The target was a bacterial heme-binding protein: MLTNVEAKNAMKAAIDEATKNNWKVVIAITDDAGRLVLLERMDGVQAGSINIAQGKARTSALFNRNSALFEEALKTRPALVTLGENMLQGGVPIFANGQIIGAIGVSGVTSAQDEQIAKAGVAAIKGADAPK

The starting binder was a nanobody, numbered sequentially along its chain: QVQLQESGGGLVQAGGSLRLSCAASGITLRGNVVAWYRQTPGKQRERIAIIYNNNIIRYVDSVKGRFTISRDDAKNTMYLQMNSLIPEDTAVYYCNLLFLGEDDVDDFWGRGTQVTVSS

Predicted starting complex, target first:
Amino acid sequence: MLTNVEAKNAMKAAIDEATKNNWKVVIAITDDAGRLVLLERMDGVQAGSINIAQGKARTSALFNRNSALFEEALKTRPALVTLGENMLQGGVPIFANGQIIGAIGVSGVTSAQDEQIAKAGVAAIKGADAPK
Amino acid sequence: QVQLQESGGGLVQAGGSLRLSCAASGITLRGNVVAWYRQTPGKQRERIAIIYNNNIIRYVDSVKGRFTISRDDAKNTMYLQMNSLIPEDTAVYYCNLLFLGEDDVDDFWGRGTQVTVSS
Repeated sequence: MLTNVEAKNAMKAAIDEATKNNWKVVIAITDDAGRLVLLERMDGVQAGSINIAQGKARTSALFNRNSALFEEALKTRPALVTLGENMLQGGVPIFANGQIIGAIGVSGVTSAQDEQIAKAGVAAIKGADAPK
Repeated sequence: QVQLQESGGGLVQAGGSLRLSCAASGITLRGNVVAWYRQTPGKQRERIAIIYNNNIIRYVDSVKGRFTISRDDAKNTMYLQMNSLIPEDTAVYYCNLLFLGEDDVDDFWGRGTQVTVSS
């Protein structure tokens, strides 16, 4: 189970990564069922990123995959959007000893930059597996 | 060749129950994402129940408490138990499997089974 302390540490690392690059984002951290634990909305980010960051985290938690998998699949299978899940890159699951414990989703910059921020957050959790 | 085959549909009076089955061949249900969808004429398919690959189950509000999705991995079959049926549940019901490979995603669909709920 992702603890609140672990989520706060991940949030701080993700915010630091965004700040050093002068990126304005929303960062959402969820448990293994995609239920929200923490959300940070940086000043100046568009409001639409609030729901998008949460959707990316939820997808990563529930499917145990980087949400980038789905964005890549949409290039050849656009009907996948009808599955009702957020399909955009920027979500990264948190594993500990091979077990899903949560996810981080980021929205506000390019999809690759969003994912970079999410991975920085995951990497800061002691005992978590390295993000892929 | 992957096939999903629904069965158990039919005509039922309001308040009644049906159990839909979806037998899979050519692919295993275990470890994959499985779901039930329904569609009425002129509308898009609606996902009504899903089992994610981490075994979490979700329902849309309109069926929550009345429908139960399940699977029997030994029989490679998933089910939808439909209780307290109302005429608004009338639709073609489809089973769906989402395969999550390392680098790819594939979706598979059954042909559908009609459920008709009379008042």

All structures and binding outcomes described here were computational predictions, and none was measured experimentally.

The first mutant carried D107A in CDR3, where the aspartate had formed a salt bridge with target R77 and rested against L80. This variant was expected to bind far more tightly than the starting design and became the baseline. Alanine only grazed target L80, but binder D104 took up a salt bridge with R77 and binder D106 packed against the same arginine. With other acidic residues available to pair with R77, a small neutral side chain probably suited position 107 better.

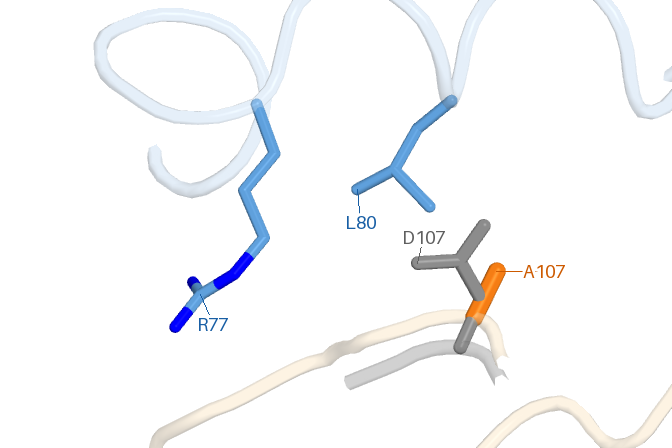
D107A beside target R77 and L80, with the old side chain in gray, the new one in orange and target residues in blue. Throughout, dashed lines are the polar contacts of just the one model drawn; the discussion ignores those that don't recur across predictions.

Y52G and N53L were combined in CDR2. Y52 had lain against target L62, F63 and E85 and hydrogen-bonded to E85, while N53 had touched target F63 and bonded to its backbone. Predicted binding went down, and the baseline was kept. G52 scarcely reached target L62, L53 settled against target N64, and binder N54 lost its bond to the target D32 backbone. Removal of the aromatic ring was a plausible cause, although this mutant did not separate the changes.

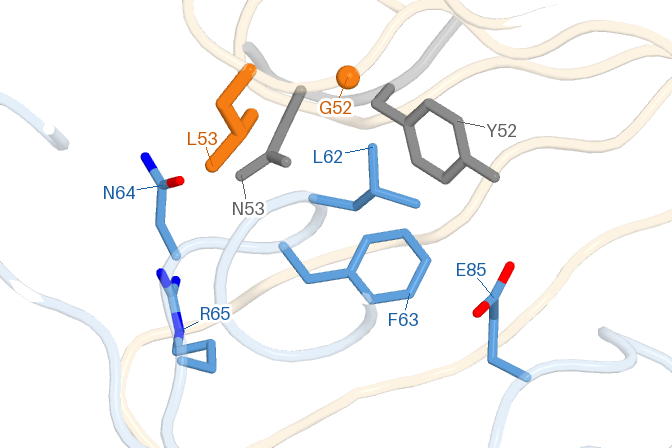
Y52G and N53L with target L62, F63, N64, R65 and E85.

G101R replaced a CDR3 glycine whose backbone had hydrogen-bonded to target R65. Its computed effect was to reduce binding, so it was not retained. The arginine only brushed target R65 and L69, the backbone bond disappeared, and binder V105 and D106 lost packing against target L80 and R77, respectively. The loop may have needed the flexibility of glycine, or tolerated a positive charge poorly near the target's arginines.

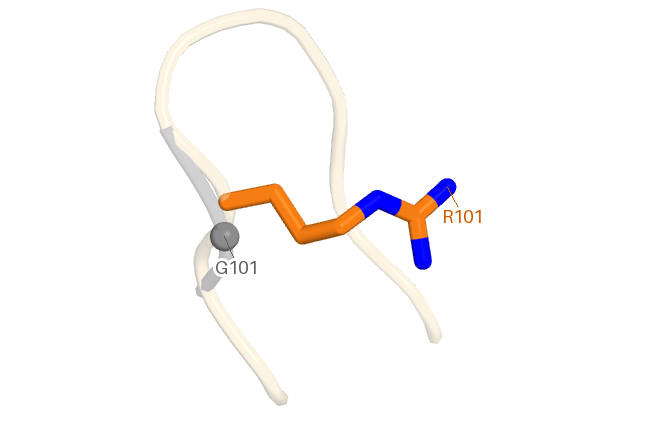
G101R, with no target residue near enough to be drawn.

The next mutant paired R30S in CDR1 with N54R in CDR2. R30 had made no stable target contact, and N54 had bonded to the backbone of target D32. Introducing both was predicted to raise binding, and this mutant became the baseline. S30 likewise made no stable contact, whereas R54 hydrogen-bonded to target N64 and the backbones of D32 and A61, and packed against N64 and I100. The reach and multiple hydrogen-bond donors of arginine offered a likely explanation, though the pair alone could not assign credit.

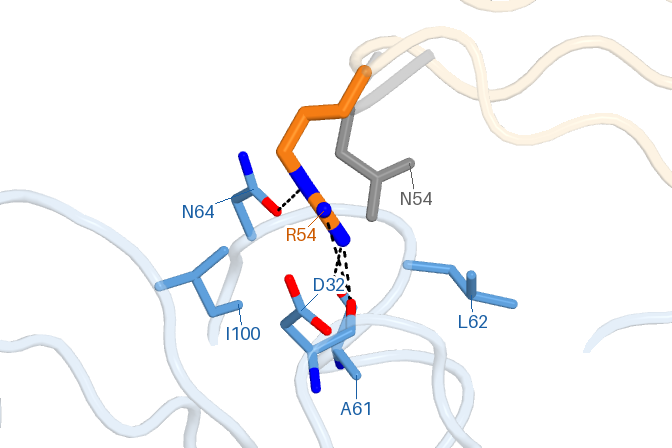
N54R with target D32, A61, L62, N64 and I100.

Y52G was then combined with L100F in CDR3. Y52 had contacted target L62 and F63 and bonded to E85; L100 had contacted target F63 and R65, bonding to the latter through its own backbone. One would have expected this variant to bind far more weakly than the baseline, and it was discarded. It could not be placed on the target with confidence, so no new contacts could be interpreted. Loss of the tyrosine was again a suspect, possibly compounded by the larger residue at position 100.

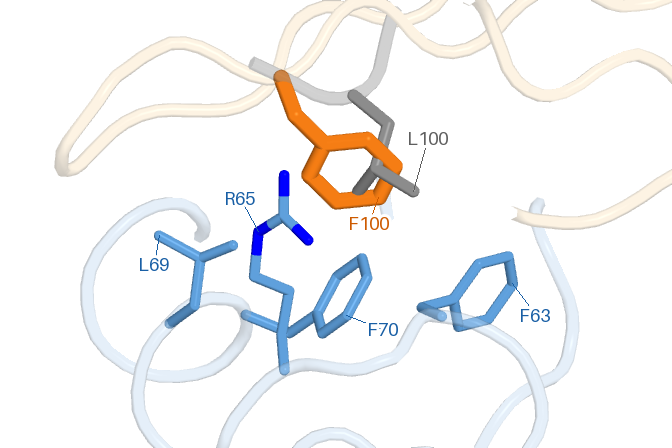
L100F with target F63, R65, L69 and F70.

I56G and E102Y were made together. In CDR2, I56 had packed against target A33 and L62, while E102 in CDR3 had only skimmed target R65. Modelled binding fell sharply, and neither change was kept. G56 had no lasting contact, Y102 lightly touched target R65 and L69, and binder R54 lost its bonds to the target D32 and A61 backbones. The isoleucine may have both covered a hydrophobic patch and steadied CDR2, but a cost from E102Y could not be excluded.

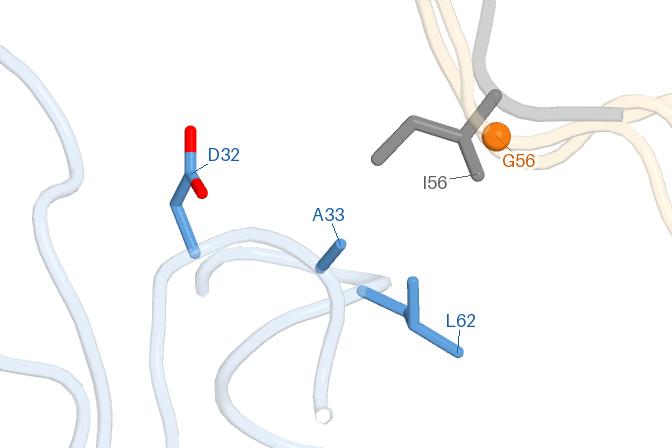
I56G with target D32, A33 and L62.

R54N reverted the arginine that had engaged target D32, A61, N64 and I100, leaving binder S30 in place. The predicted effect was to reduce binding, and the baseline stood. Asparagine kept only the bond to the target D32 backbone, and binder G101 lost its bond to target R65. This single change isolated the contribution of R54, whose wider hydrogen-bond network probably underlay the earlier gain.

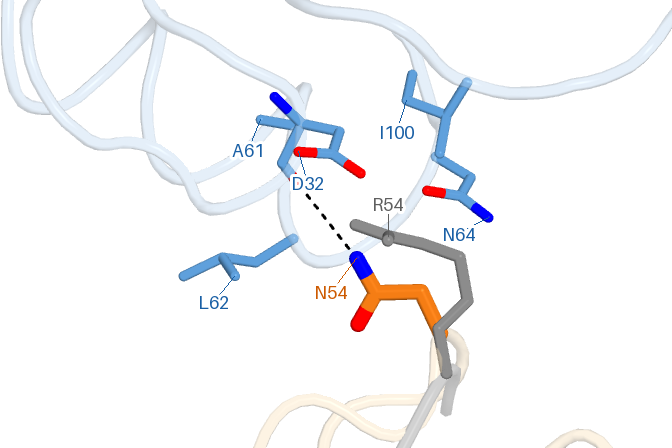
R54N with target D32, A61, L62, N64 and I100.

I50Y altered a CDR2 residue that had made only marginal contact with target E85. Introducing it was predicted to lower binding greatly, and I50 was retained. No reliable bound arrangement emerged, so contacts could not explain the result. One possibility was that the tyrosine ring lacked room beside the neighbouring interface residues.

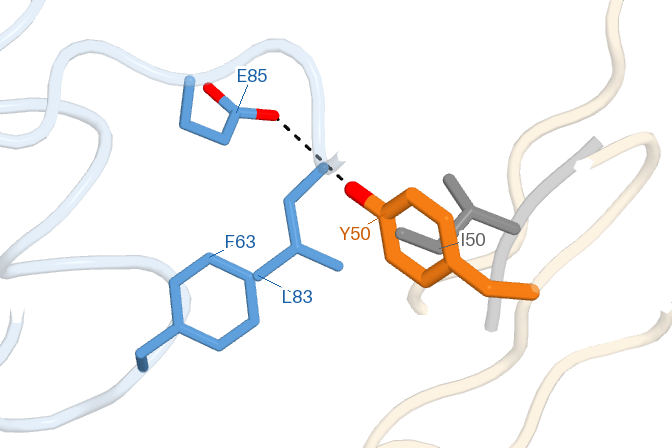
I50Y with target F63, L83 and E85.

R54N was next paired with L100F. R54 had reached target D32, A61, N64 and I100, and L100 had lain against target F63 and R65. The variant was expected to bind more weakly than the baseline and was set aside. N54 bonded to the target D32 backbone and touched L62. F100 spread over target F63, R65, L69 and F70, but neither it nor binder G101 kept a backbone bond to R65. The added aromatic packing apparently did not make up for the missing arginine.

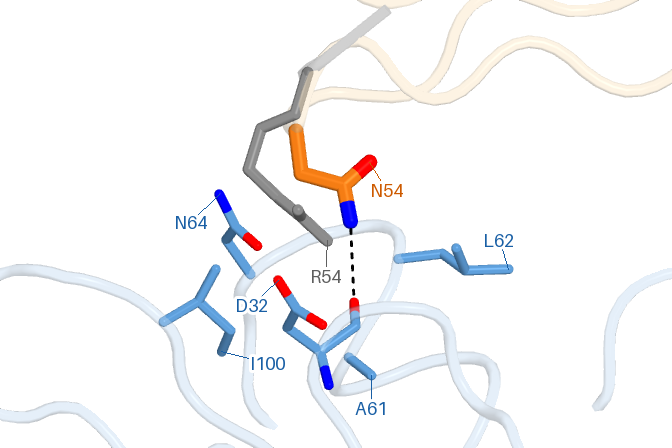
R54N from the double mutant, with target D32, A61, L62, N64 and I100.

A107D restored the original aspartate in place of an alanine that, in this baseline, had rested against target L83. Computed binding went down, and alanine stayed. D107 regained its salt bridge with target R77 and its contact with L80, but binder D104 lost its own bridge to R77. Hydrogen bonds from binder Y37 to target L83 and from binder G101 to target R65 also disappeared. The aspartate thus seemed to gain its salt bridge at the expense of other interactions.

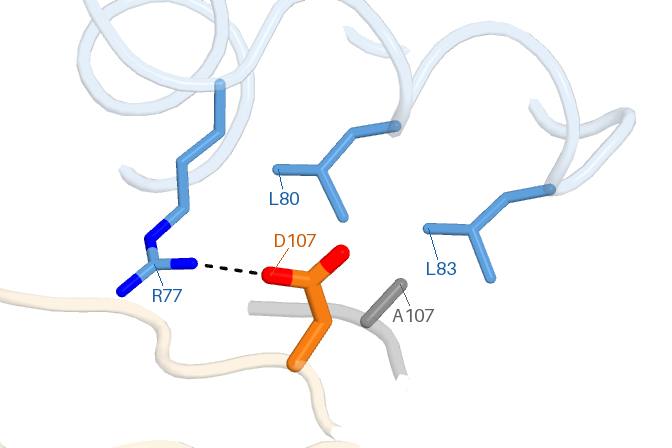
A107D with target R77, L80 and L83.

A107F placed an aromatic ring at the same position, where alanine had touched target L83. Its modelled effect was to reduce binding, and it was not adopted. F107 packed against target A79, L80 and L83, while binder Y37 shifted from target L83 to T82 and binder R47 lost its salt bridge with target E85. The extra bulk probably displaced these framework contacts, suggesting that position 107 needed to be small as well as neutral.

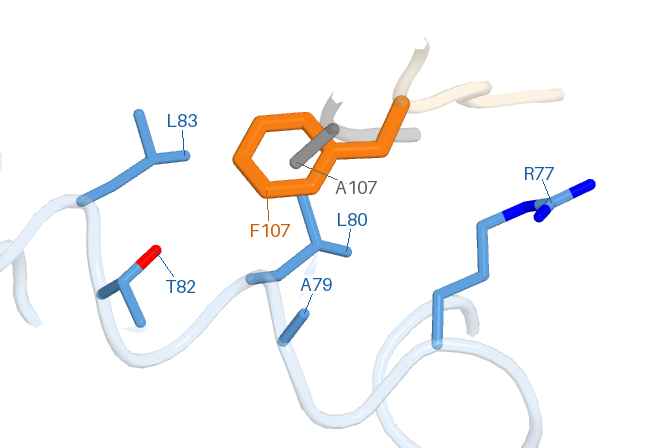
A107F with target R77, A79, L80, T82 and L83.

N96I changed a CDR3 residue that had only just reached target L83. Introducing it lowered predicted binding, leaving the baseline in place. Isoleucine made similarly faint contact, and binder A107 and W109 both lost their packing against that leucine. The branched side chain may have disturbed its neighbours without supplying a useful contact of its own.

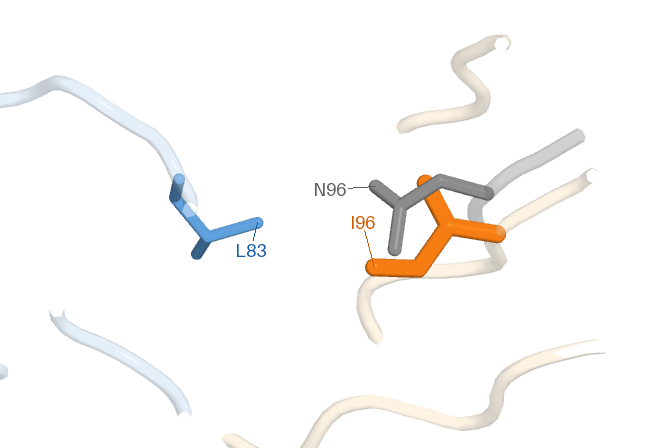
N96I with target L83.

L100W and D106E were combined in CDR3. L100 had contacted target F63 and R65, and D106 had packed against target R77 and formed a salt bridge with it. One would have expected this mutant to bind far more weakly than the baseline, and it was dropped. W100 covered target F63, R65, L69 and F70 and bonded to the F63 backbone, while E106 preserved the R77 interactions. As with F100, the backbone bonds from binder positions 100 and 101 to target R65 were lost. A large ring may have shifted the loop, although the longer acidic side chain could also have contributed.

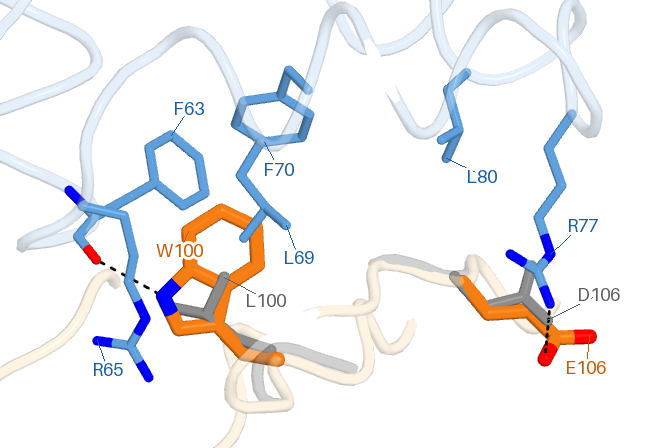
L100W and D106E with target F63, R65, L69, F70, R77 and L80.

N53Q lengthened a CDR2 side chain that, in this baseline, had only brushed target L62, F63 and N64. Predicted binding stayed about the same, and the baseline was unchanged. Glutamine packed against those residues more fully, while binder L100 lost its packing against target R65. The added contact may have been offset by that loss or by the cost of partly burying a polar amide.

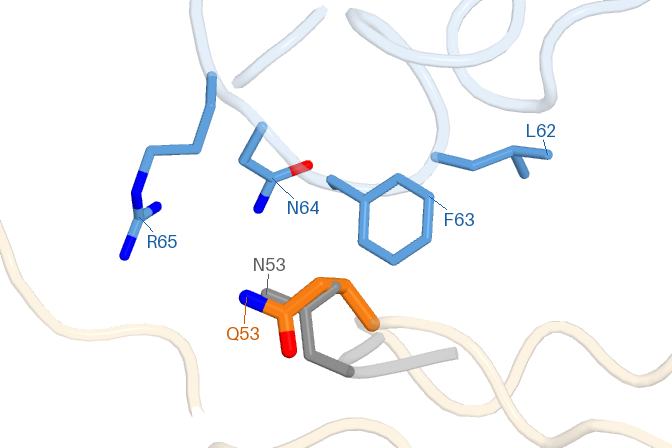
N53Q with target L62, F63, N64 and R65.

V105Q was paired with A107W. V105 had sat against target L69 and F70 and bonded through its backbone to R77, and A107 had touched target L83. Together they greatly reduced computed binding, and neither was carried forward. Q105 contacted only target A73, and W107 lay against target R77, A79 and L80. Binder Y37 again moved from target L83 to T82, and binder D104 lost its salt bridge. Both lost hydrophobic packing at position 105 and crowding at position 107 were plausible causes.

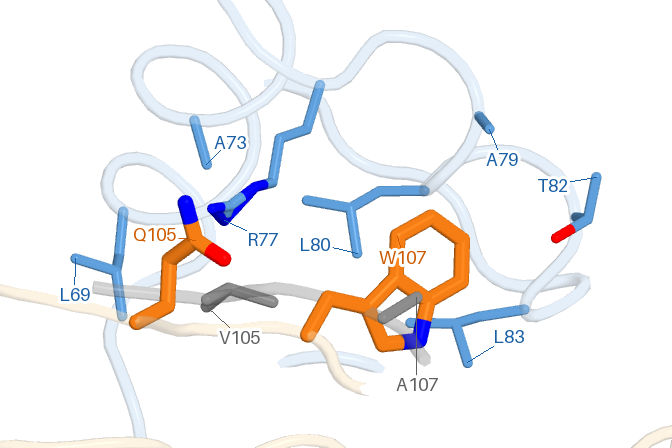
V105Q and A107W with target L69, A73, R77, A79, L80, T82 and L83.

N53L was then made alone, replacing the asparagine that had lightly touched target L62, F63 and N64. Introducing it was predicted to raise binding, and the mutant became the baseline. Leucine packed against target F63 and N64, and binder L100 lost its packing against target R65, as it had with Q53. A nonpolar side chain probably filled this space at a lower desolvation cost than an amide. The result also pointed to Y52G as the liability in the earlier Y52G and N53L pair, although the background differed.

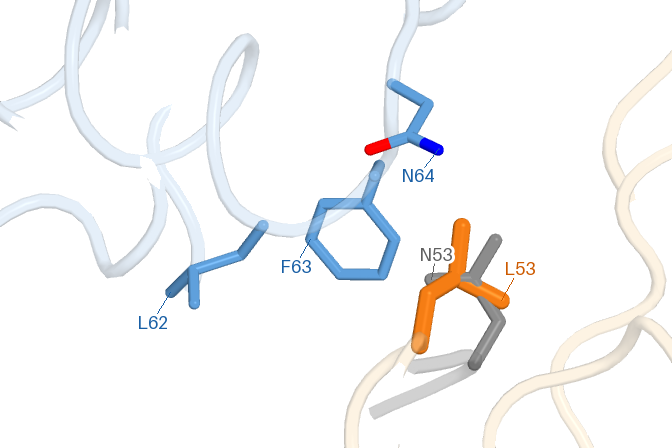
N53L with target L62, F63 and N64.

G101R and A107V were combined on this baseline. G101 had bonded through its backbone to target R65, and A107 had grazed target L80 and L83. The variant was expected to bind more weakly and was not kept. R101 preserved the backbone bond but brought its positive charge close to target R77, while V107 packed against target R77 and L80. Binder Y37 and R58 lost their bonds to the backbones of target L83 and A33, respectively. Charge repulsion and added bulk were both consistent with earlier mutants, but their shares could not be separated.

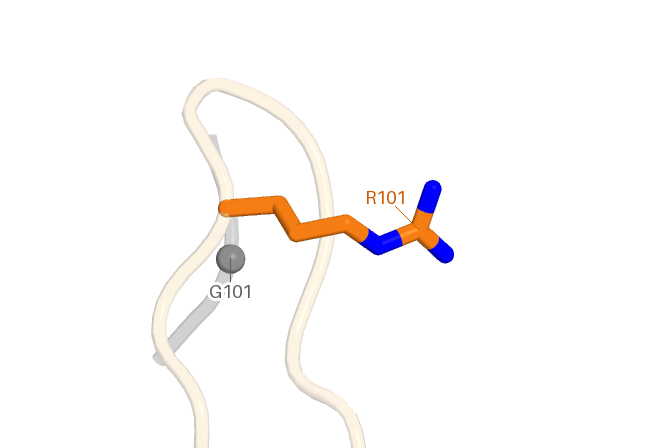
G101R from the double mutant, with no target residue near enough to be drawn.

The best design overall carried R30S, N53L, N54R and D107A, had a confidently modelled interface, and was predicted to bind far more tightly than the starting nanobody: QVQLQESGGGLVQAGGSLRLSCAASGITLSGNVVAWYRQTPGKQRERIAIIYLRNIIRYVDSVKGRFTISRDDAKNTMYLQMNSLIPEDTAVYYCNLLFLGEDDVDAFWGRGTQVTVSS

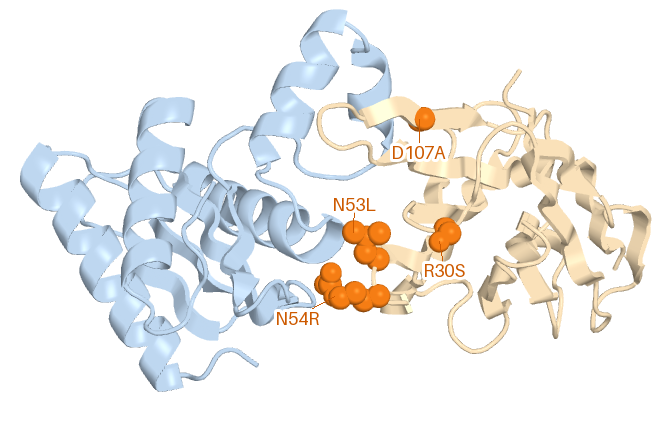
The whole final complex, with the target in pale blue, the binder in pale orange and side chains that differ from the start as orange spheres.

Taken together, the predictions favored a binder that covered the target's hydrophobic surface around L62 and F63 and bordered it with hydrogen bonds. In CDR2 this meant an aromatic Y52 that also bonded to target E85, nonpolar side chains at positions 53 and 56, and an arginine at position 54 long enough to reach target N64 and the D32 and A61 backbones. In CDR3, the favored design kept aliphatic L98 and L100 against target F63, V105 against target L69 and F70, and a glycine at position 101 bonded to target R65. Acidic binder residues D104 and D106 paired with target R77, and a small, neutral A107 appeared to leave framework Y37, R47 and W109 in place around target L83 and E85. R30S was carried along without evidence of a benefit of its own.

The predictions disfavored aspartate or bulk at binder position 107, arginine at 101, tyrosine at 50 and isoleucine at 96. Glycine at 52 or 56, aromatic rings at 100 and glutamine at 105 also accompanied weaker predicted binding, although only in combined mutants. Extra local contact was generally not favored when it came at the expense of hydrogen bonds and salt bridges elsewhere in the interface.